# Reading a nanobody interface on a bacterial four-helix bundle protein

The target was a bacterial four-helix bundle protein with this sequence: MGIECFEQLDVWQESHQLVLLVYRDTGALPMDEKLGLVSQMRRSAVSVPANIAEGFKRRGTADKIRFYNIAQASLEELRYYFILCRDLEYGIAYDSSVEKAERVGKMLNALIKSIERSL

The starting binder was a nanobody (VHH) with this sequence: QLQLVESGGGLVQAGGSLRLSCTASGSTGIMGWFRQGPGKEREFVASIFVDGDFIYYADSVKGRFTISRDNAKNTLYLQMNSLKSEDTAVYYCAAARFVYSSRQFDHWGKGTRVTVSS

Backbone model:
Amino acid sequence: MGIECFEQLDVWQESHQLVLLVYRDTGALPMDEKLGLVSQMRRSAVSVPANIAEGFKRRGTADKIRFYNIAQASLEELRYYFILCRDLEYGIAYDSSVEKAERVGKMLNALIKSIERSL
Amino acid sequence: QLQLVESGGGLVQAGGSLRLSCTASGSTGIMGWFRQGPGKEREFVASIFVDGDFIYYADSVKGRFTISRDNAKNTLYLQMNSLKSEDTAVYYCAAARFVYSSRQFDHWGKGTRVTVSS
Repeated sequence: MGIECFEQLDVWQESHQLVLLVYRDTGALPMDEKLGLVSQMRRSAVSVPANIAEGFKRRGTADKIRFYNIAQASLEELRYYFILCRDLEYGIAYDSSVEKAERVGKMLNALIKSIERSL
Repeated sequence: QLQLVESGGGLVQAGGSLRLSCTASGSTGIMGWFRQGPGKEREFVASIFVDGDFIYYADSVKGRFTISRDNAKNTLYLQMNSLKSEDTAVYYCAAARFVYSSRQFDHWGKGTRVTVSS
């Protein structure tokens, strides 16, 4: 049995854990951010594993890379929100959040590189 | 089909060192080493992603074994130092084309025997 579903992908698992961390941390943001920064952070975070799952199911290597690159872009947007939360003193677990985001980013790079080298 | 050919196995005294090599016939996203000792199940030893950013070791070999790869040569290495009799096994090279999982592989070599004498 090989890799048959996106849940088996290490990068998906790590990005899913990052989403859970974001949901936990954004629960403590000020009420007036509920439709602002909370919403934006959760959207960008969810987009990471969602695009990894979609890319996994795409048939062509170019399509796969396109979706994994969208995941990369969403991850970078999320990293900005971590910086913003820190600078606004919103009390997120900044160091651990950035560390996990960096791990996901490196895993995404390795995945894309492995697909590119198969061409 | 991707092919993996191991080399470097042999007889070595406890405390000694060996370097295993594995050459792949094409590019790989993840490569790793497994081993199977006498009467034992095949067990994970180490793995490395294509860009080298992620390296994993079984607890039993941490600090003694070093995995590395040369992507230009499609070659995987395992430097085994401070060898113990319990390291005696057939060592298998494993690979996957894409970086999906650090522990699941779909291509296997035929193995190279390492015997550690006391």

The site lay mainly along a target helix running from R103 to S118, where hydrophobic M107, A110, L111 and I115 sat among polar K106, S114 and R117. It also took in the target's N-terminal residues M1 to I3 and Q8 to D10, along with its F56 and K64.

All structures and binding outcomes here were computed predictions, and none was measured in an experiment. Residues are numbered sequentially along each chain, not by an antibody scheme, and belong to the nanobody unless labelled as the target's. Each mutant was made from, and compared with, the best design so far, called the reference.

## 1. F54→G

F54, in CDR2 of the starting design, rested against target R103, K106 and M107. In the F54→G mutant, predicted recognition of the target was poorer than in the reference. The mutant could not be placed reliably on the target. Glycine probably gave up the cover that the ring provided for the methionine and the aliphatic stems of the two basic residues, and may also have loosened the loop. F54 was kept.

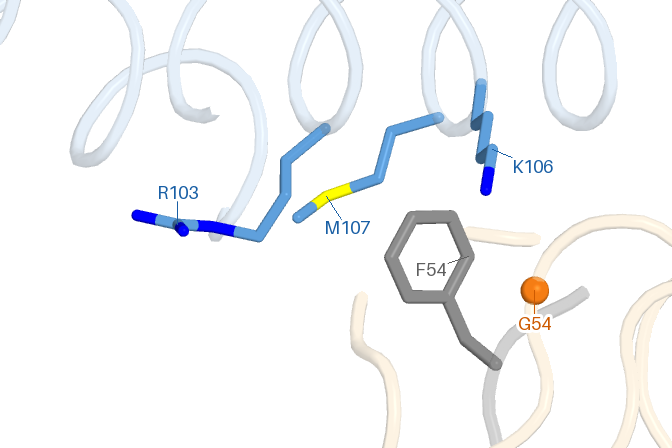
F54→G beside target R103, K106 and M107, with the old side chain in gray, the new residue in orange and target residues in blue. These views use one predicted model apiece and draw its polar contacts as dashes; the text goes by what most predictions agree on, which may be fewer bonds.

## 2. R97→K

R97, near the start of CDR3, only grazed target S114. With R97→K in place, the binder was predicted to match the reference. Lysine made the same marginal contact, while framework R69 came near the like charge of target R117. One long, positive side chain apparently served as well as the other, and the reference stayed unchanged.

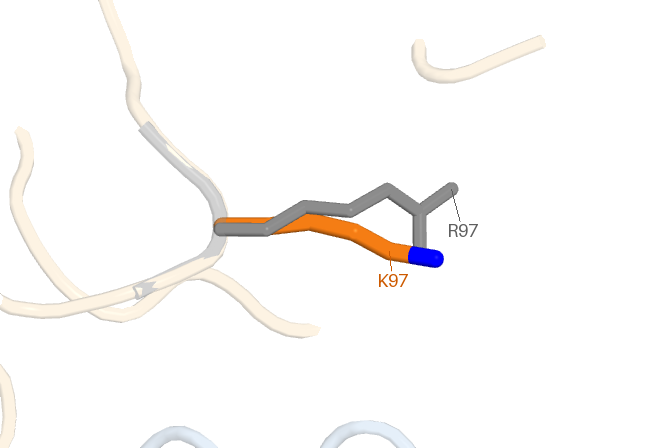
R97→K, with no target residue near enough to be drawn.

## 3. Y100→D

Y100, in CDR3, nestled among target I3, L9, F56 and L111, and its backbone formed a hydrogen bond with that of target D10. Versus the reference, the Y100→D mutant was predicted to be a much weaker binder. No dependable binding geometry emerged, and the mutation was dropped. Aspartate was probably too short to fill this hydrophobic pocket, and its charge would be costly to remove from water.

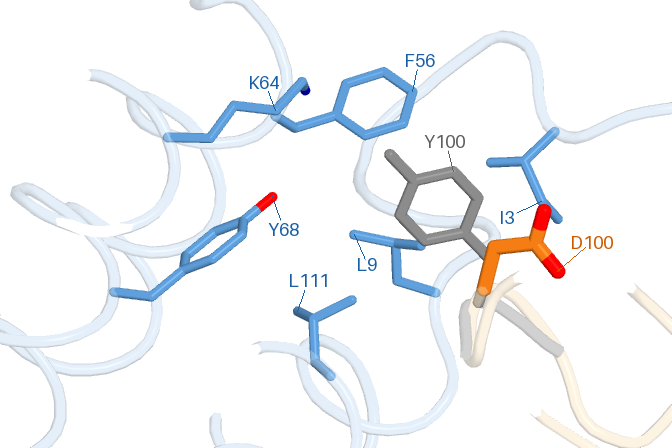
Y100→D among target I3, L9, F56, K64, Y68 and L111.

## 4. Y100→K

Lysine next replaced the same tyrosine, removing the ring that lay against target I3, L9, F56 and L111. In the Y100→K mutant, computed recognition was far poorer than in the reference. Its contacts were uncertain, and it was set aside. Since both charges fared badly, the likely trouble was putting any charge in place of a ring in nonpolar surroundings.

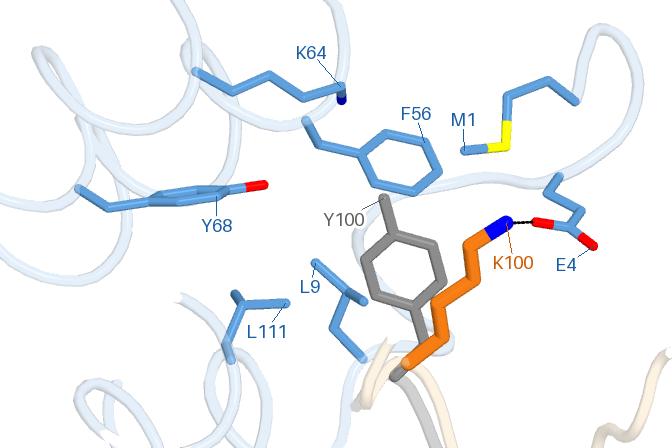
Y100→K with nearby target residues, including L9, F56, K64, Y68 and L111.

## 5. Y100→F

This mutation removed only the hydroxyl from Y100, keeping the ring that touched target I3, L9, F56 and L111. With Y100→F in place, the binder was predicted to underperform the reference, though by less than the charged mutants. Its position on the target was unresolved. The hydroxyl seemed to matter, but the contacts did not show why, since the hydrogen bond at Y100 involved only backbone atoms. Tyrosine stayed.

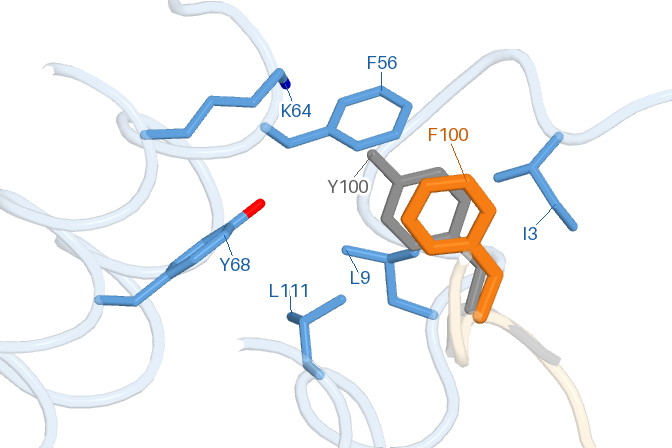
Y100→F among target I3, L9, F56, K64, Y68 and L111.

## 6. G29→R

G29, in CDR1, made only glancing contact with target S114. Versus the reference, the G29→R mutant was expected to bind far more weakly. It gave no trustworthy model of the complex, and glycine was retained. Arginine may have found too little room beside the target helix, or disturbed a loop shape that depended on glycine.

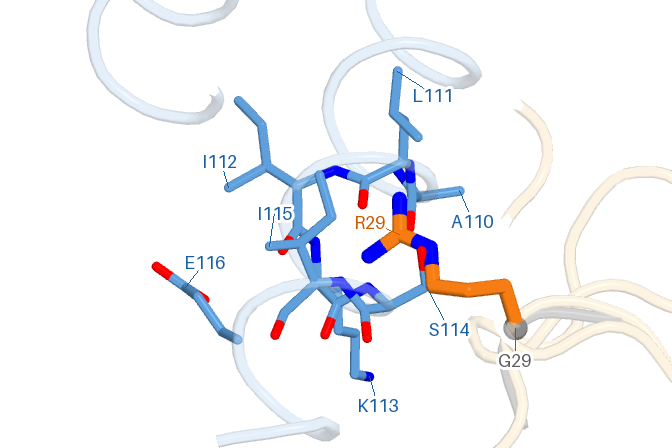
G29→R laid onto the reference's pose, beside target residues A110 to E116.

## 7. Y100→L

Here an aliphatic side chain replaced the Y100 ring that sat among target I3, L9, F56 and L111. In the Y100→L mutant, modelled recognition was poorer than in the reference. No contacts could be assigned with confidence, and Y100 remained. Like phenylalanine, leucine cost less than a charge did, suggesting that hydrophobicity met part of the pocket's needs while tyrosine's full shape and hydroxyl supplied more.

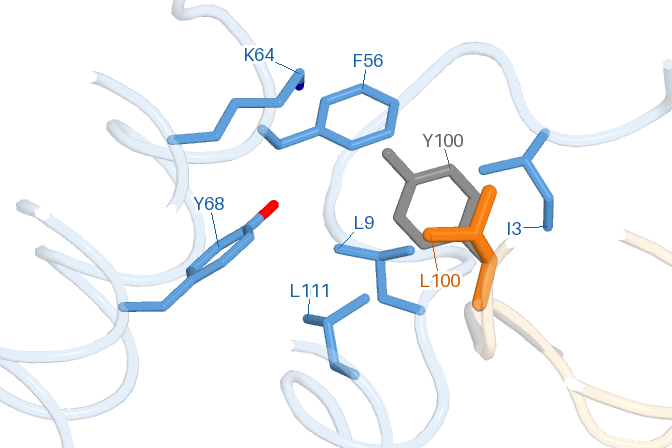
Y100→L among target I3, L9, F56, K64, Y68 and L111.

## 8. F49→Y

F49, at the start of CDR2, lightly brushed target D10, M107 and A110. With F49→Y in place, the binder was predicted to outperform the reference. Y49 settled against target A110, although D51 lost its contact with that residue, and S27 lost its packing and hydrogen bond to target R117. A ring with a polar tip plausibly suited this boundary between nonpolar side chains and an aspartate. The mutant became the reference.

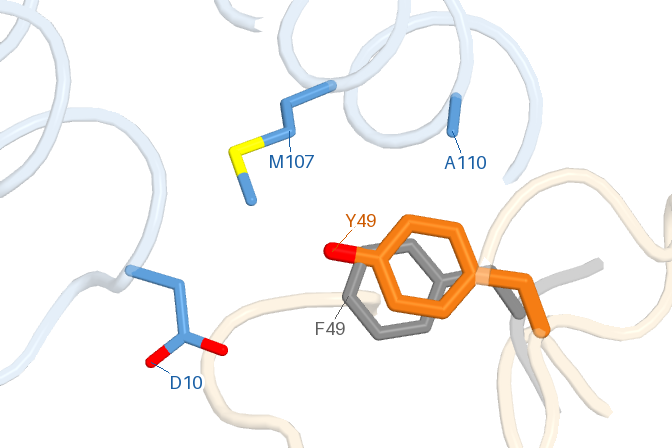
F49→Y beside target D10, M107 and A110.

## 9. G29→D

G29, still just within reach of target S114, was changed to aspartate. Versus the reference, the G29→D mutant was predicted to be much the weaker binder. It had no well-defined placement and was discarded. A short acidic residue had now fared as poorly as a long basic one, pointing to limited space or glycine's backbone freedom more than to the sign of the charge.

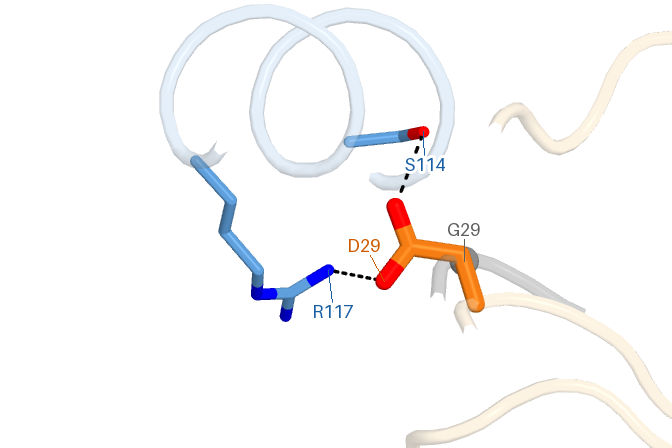
G29→D beside target S114 and R117.

## 10. D51→Y

D51, in CDR2, had no consistent target contact in this reference. In the D51→Y mutant, predicted recognition was far poorer. The modelled complex was too uncertain for contacts to explain the loss. Aspartate may have complemented the positive charge of nearby target K113 and R117, or supported the CDR2 turn in a way that a bulky ring could not. D51 was kept.

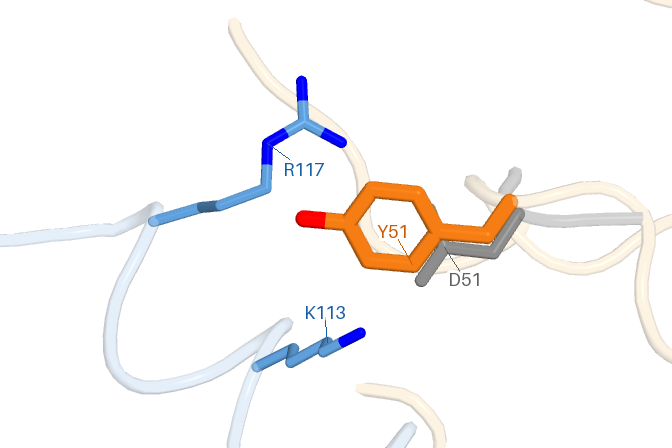
D51→Y beside target K113 and R117.

## 11. Y49→N

Y49, which leaned on target A110, was exchanged for a small polar residue. With Y49→N in place, the binder was predicted to fall far short of the reference. No reliable pose was found, and Y49 stayed. Asparagine can form hydrogen bonds, but probably lacked the reach and packing surface of an aromatic ring.

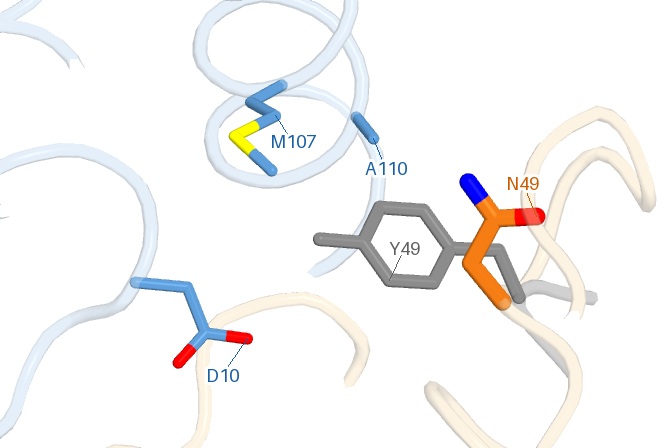
Y49→N laid onto the reference's pose, beside target D10, M107 and A110.

## 12. F98→V

F98, in CDR3, lay against target I115 and S118 near the end of the helix. Versus the reference, the F98→V mutant was predicted to be a far stronger binder. Valine kept only the contact with target I115, so touching more residues had been no advantage. Its compact, beta-branched side chain may have fitted the helix surface more easily or steadied the loop. The new reference carried F49→Y/F98→V.

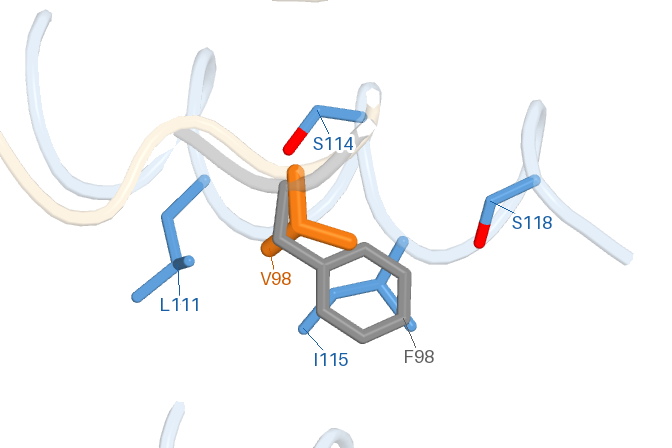
F98→V beside target L111, S114, I115 and S118.

## 13. Y56→E

Y56, just past the CDR2 turn, skimmed target D10 and M107. In the Y56→E mutant, computed recognition was far poorer than in the reference. Glutamate found no lasting partner on the target. Repulsion from target D10 was one possible cause, and the loss of a ring that supported neighbouring binder residues was another. Y56 was retained.

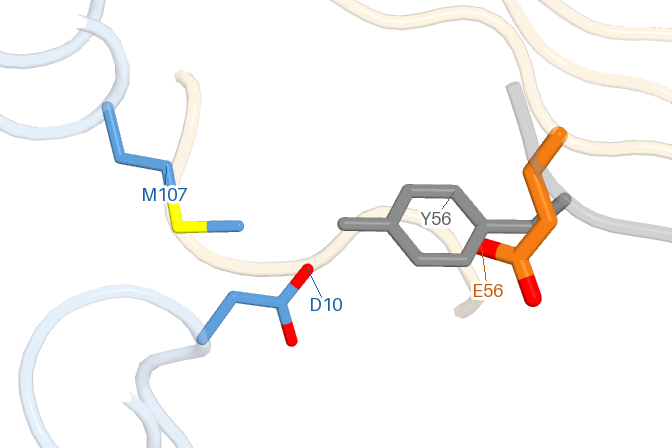
Y56→E beside target D10 and M107.

## 14. Q104→Y

Q104, late in CDR3, touched target I3. With Q104→Y in place, the binder was expected to outperform the reference. Tyrosine lay against both target G2 and I3, and Y49 gained contact with target M107. The broad ring probably covered the target's N-terminal segment better than a flexible amide had. The mutation joined the reference, giving F49→Y/F98→V/Q104→Y.

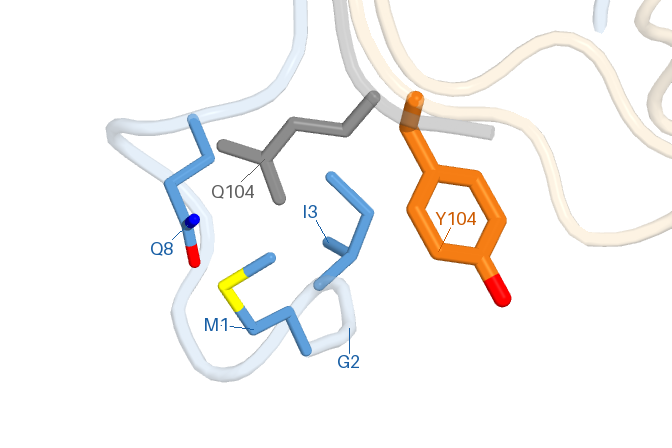
Q104→Y beside target M1, G2, I3 and Q8.

## 15. V98→I

V98, which rested on target I115, was enlarged by one carbon. Versus the reference, the V98→I mutant was predicted to be about as good a binder. Isoleucine preserved the same contact. Both residues branch at the beta carbon, and that shared shape may have made them interchangeable. With no clear gain, valine stayed.

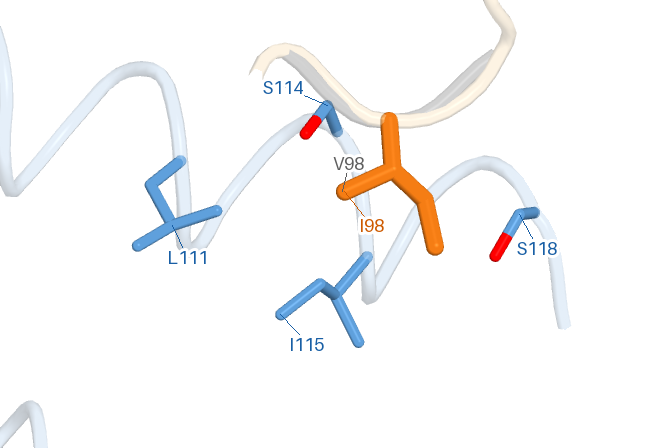
V98→I beside target L111, S114, I115 and S118.

## 16. S27→A

S27, in CDR1, by now had only a faint contact with target R117. In the S27→A mutant, predicted recognition was about equal to that of the reference. Alanine touched the arginine just as lightly. The serine's earlier hydrogen bond had already gone, so its hydroxyl probably had little left to contribute. The reference was unchanged.

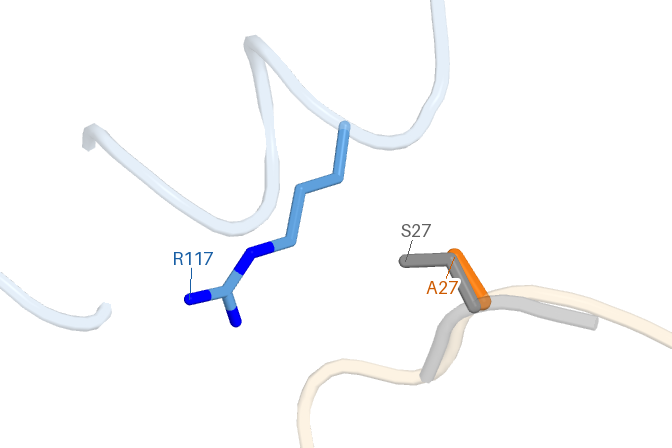
S27→A beside target R117.

## 17. S101→T

S101, in CDR3, sat at the edge of contact with target I3, Q8 and D10. With S101→T in place, the binder was predicted to underperform the reference. Threonine added a slight touch on target L9, but Y49 lost its packing against target M107, and D51 lost a salt bridge that it made with target R117 in the reference. The extra methyl may have shifted how the whole nanobody sat. Serine was kept.

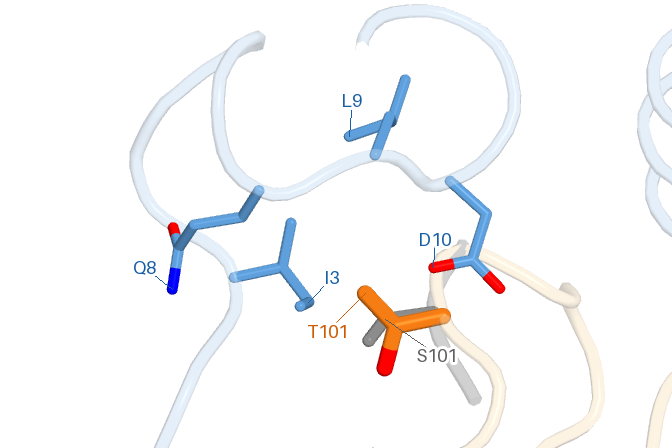
S101→T beside target I3, Q8, L9 and D10.

## 18. V98→L

V98, in contact with target I115, was changed to leucine. Versus the reference, the V98→L mutant was predicted to be the weaker binder. Leucine touched target S114 and I115, V99 gained packing against target S114, and S102 gained a hydrogen bond to target D10. However, Y49 parted from target M107, R97 parted from target S118, and the salt bridge from D51 to target R117 broke.

Leucine is the same size as isoleucine but, like phenylalanine, lacks a beta branch, so shape near the backbone was the likely difference. V98 remained.

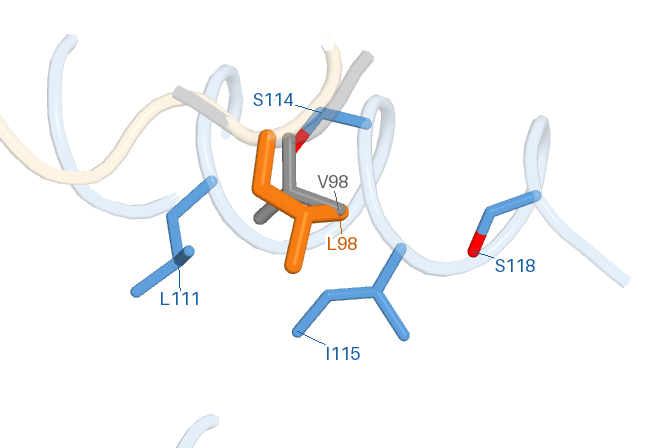
V98→L beside target L111, S114, I115 and S118.

## The resulting design

The best design was F49→Y/F98→V/Q104→Y. It was predicted to bind far better than the start, and its interface was modelled with confidence.

Its sequence was: QLQLVESGGGLVQAGGSLRLSCTASGSTGIMGWFRQGPGKEREFVASIYVDGDFIYYADSVKGRFTISRDNAKNTLYLQMNSLKSEDTAVYYCAAARVVYSSRYFDHWGKGTRVTVSS

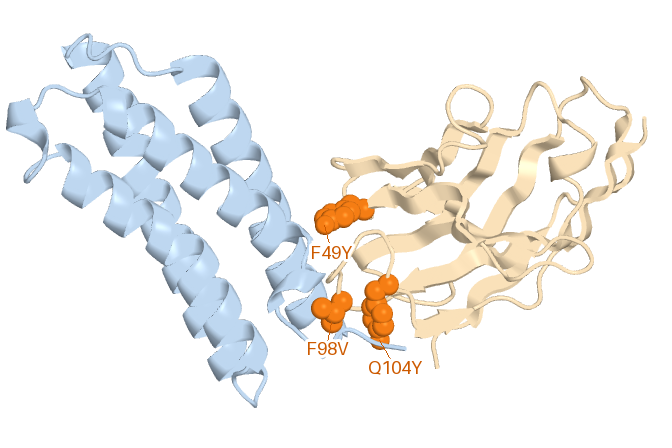
The whole final complex, with the target in pale blue, the binder in pale orange and the side chains of F49→Y/F98→V/Q104→Y as orange spheres.

## What this target wants from a binder

In CDR3, the predictions favored tyrosine at 100, seated among target I3, L9, F56 and L111. They preferred beta-branched valine or isoleucine at 98 against target I115, and tyrosine over glutamine at 104 against target G2 and I3. Backbone hydrogen bonds held this loop to the site, from V99 to target S114 and from Y100 and S102 to target D10.

In CDR2, they favored tyrosine at 49, which in the final model touched target M107 and A110 and formed a hydrogen bond with target D10. The F54 ring covered target R103, K106 and M107. Acidic residues met the helix's basic ones, with D51 paired to target R117 and D53 lying against target K106.

Lysine at 97 and alanine at 27 were tolerated without benefit. The predictions disfavored glycine at 54, leucine or phenylalanine at 98 and 100, and threonine at 101, and they strongly disfavored a charge at 100 or asparagine at 49. They also argued strongly for keeping G29, D51 and Y56, which had little direct contact with the target when mutated yet were very costly to replace.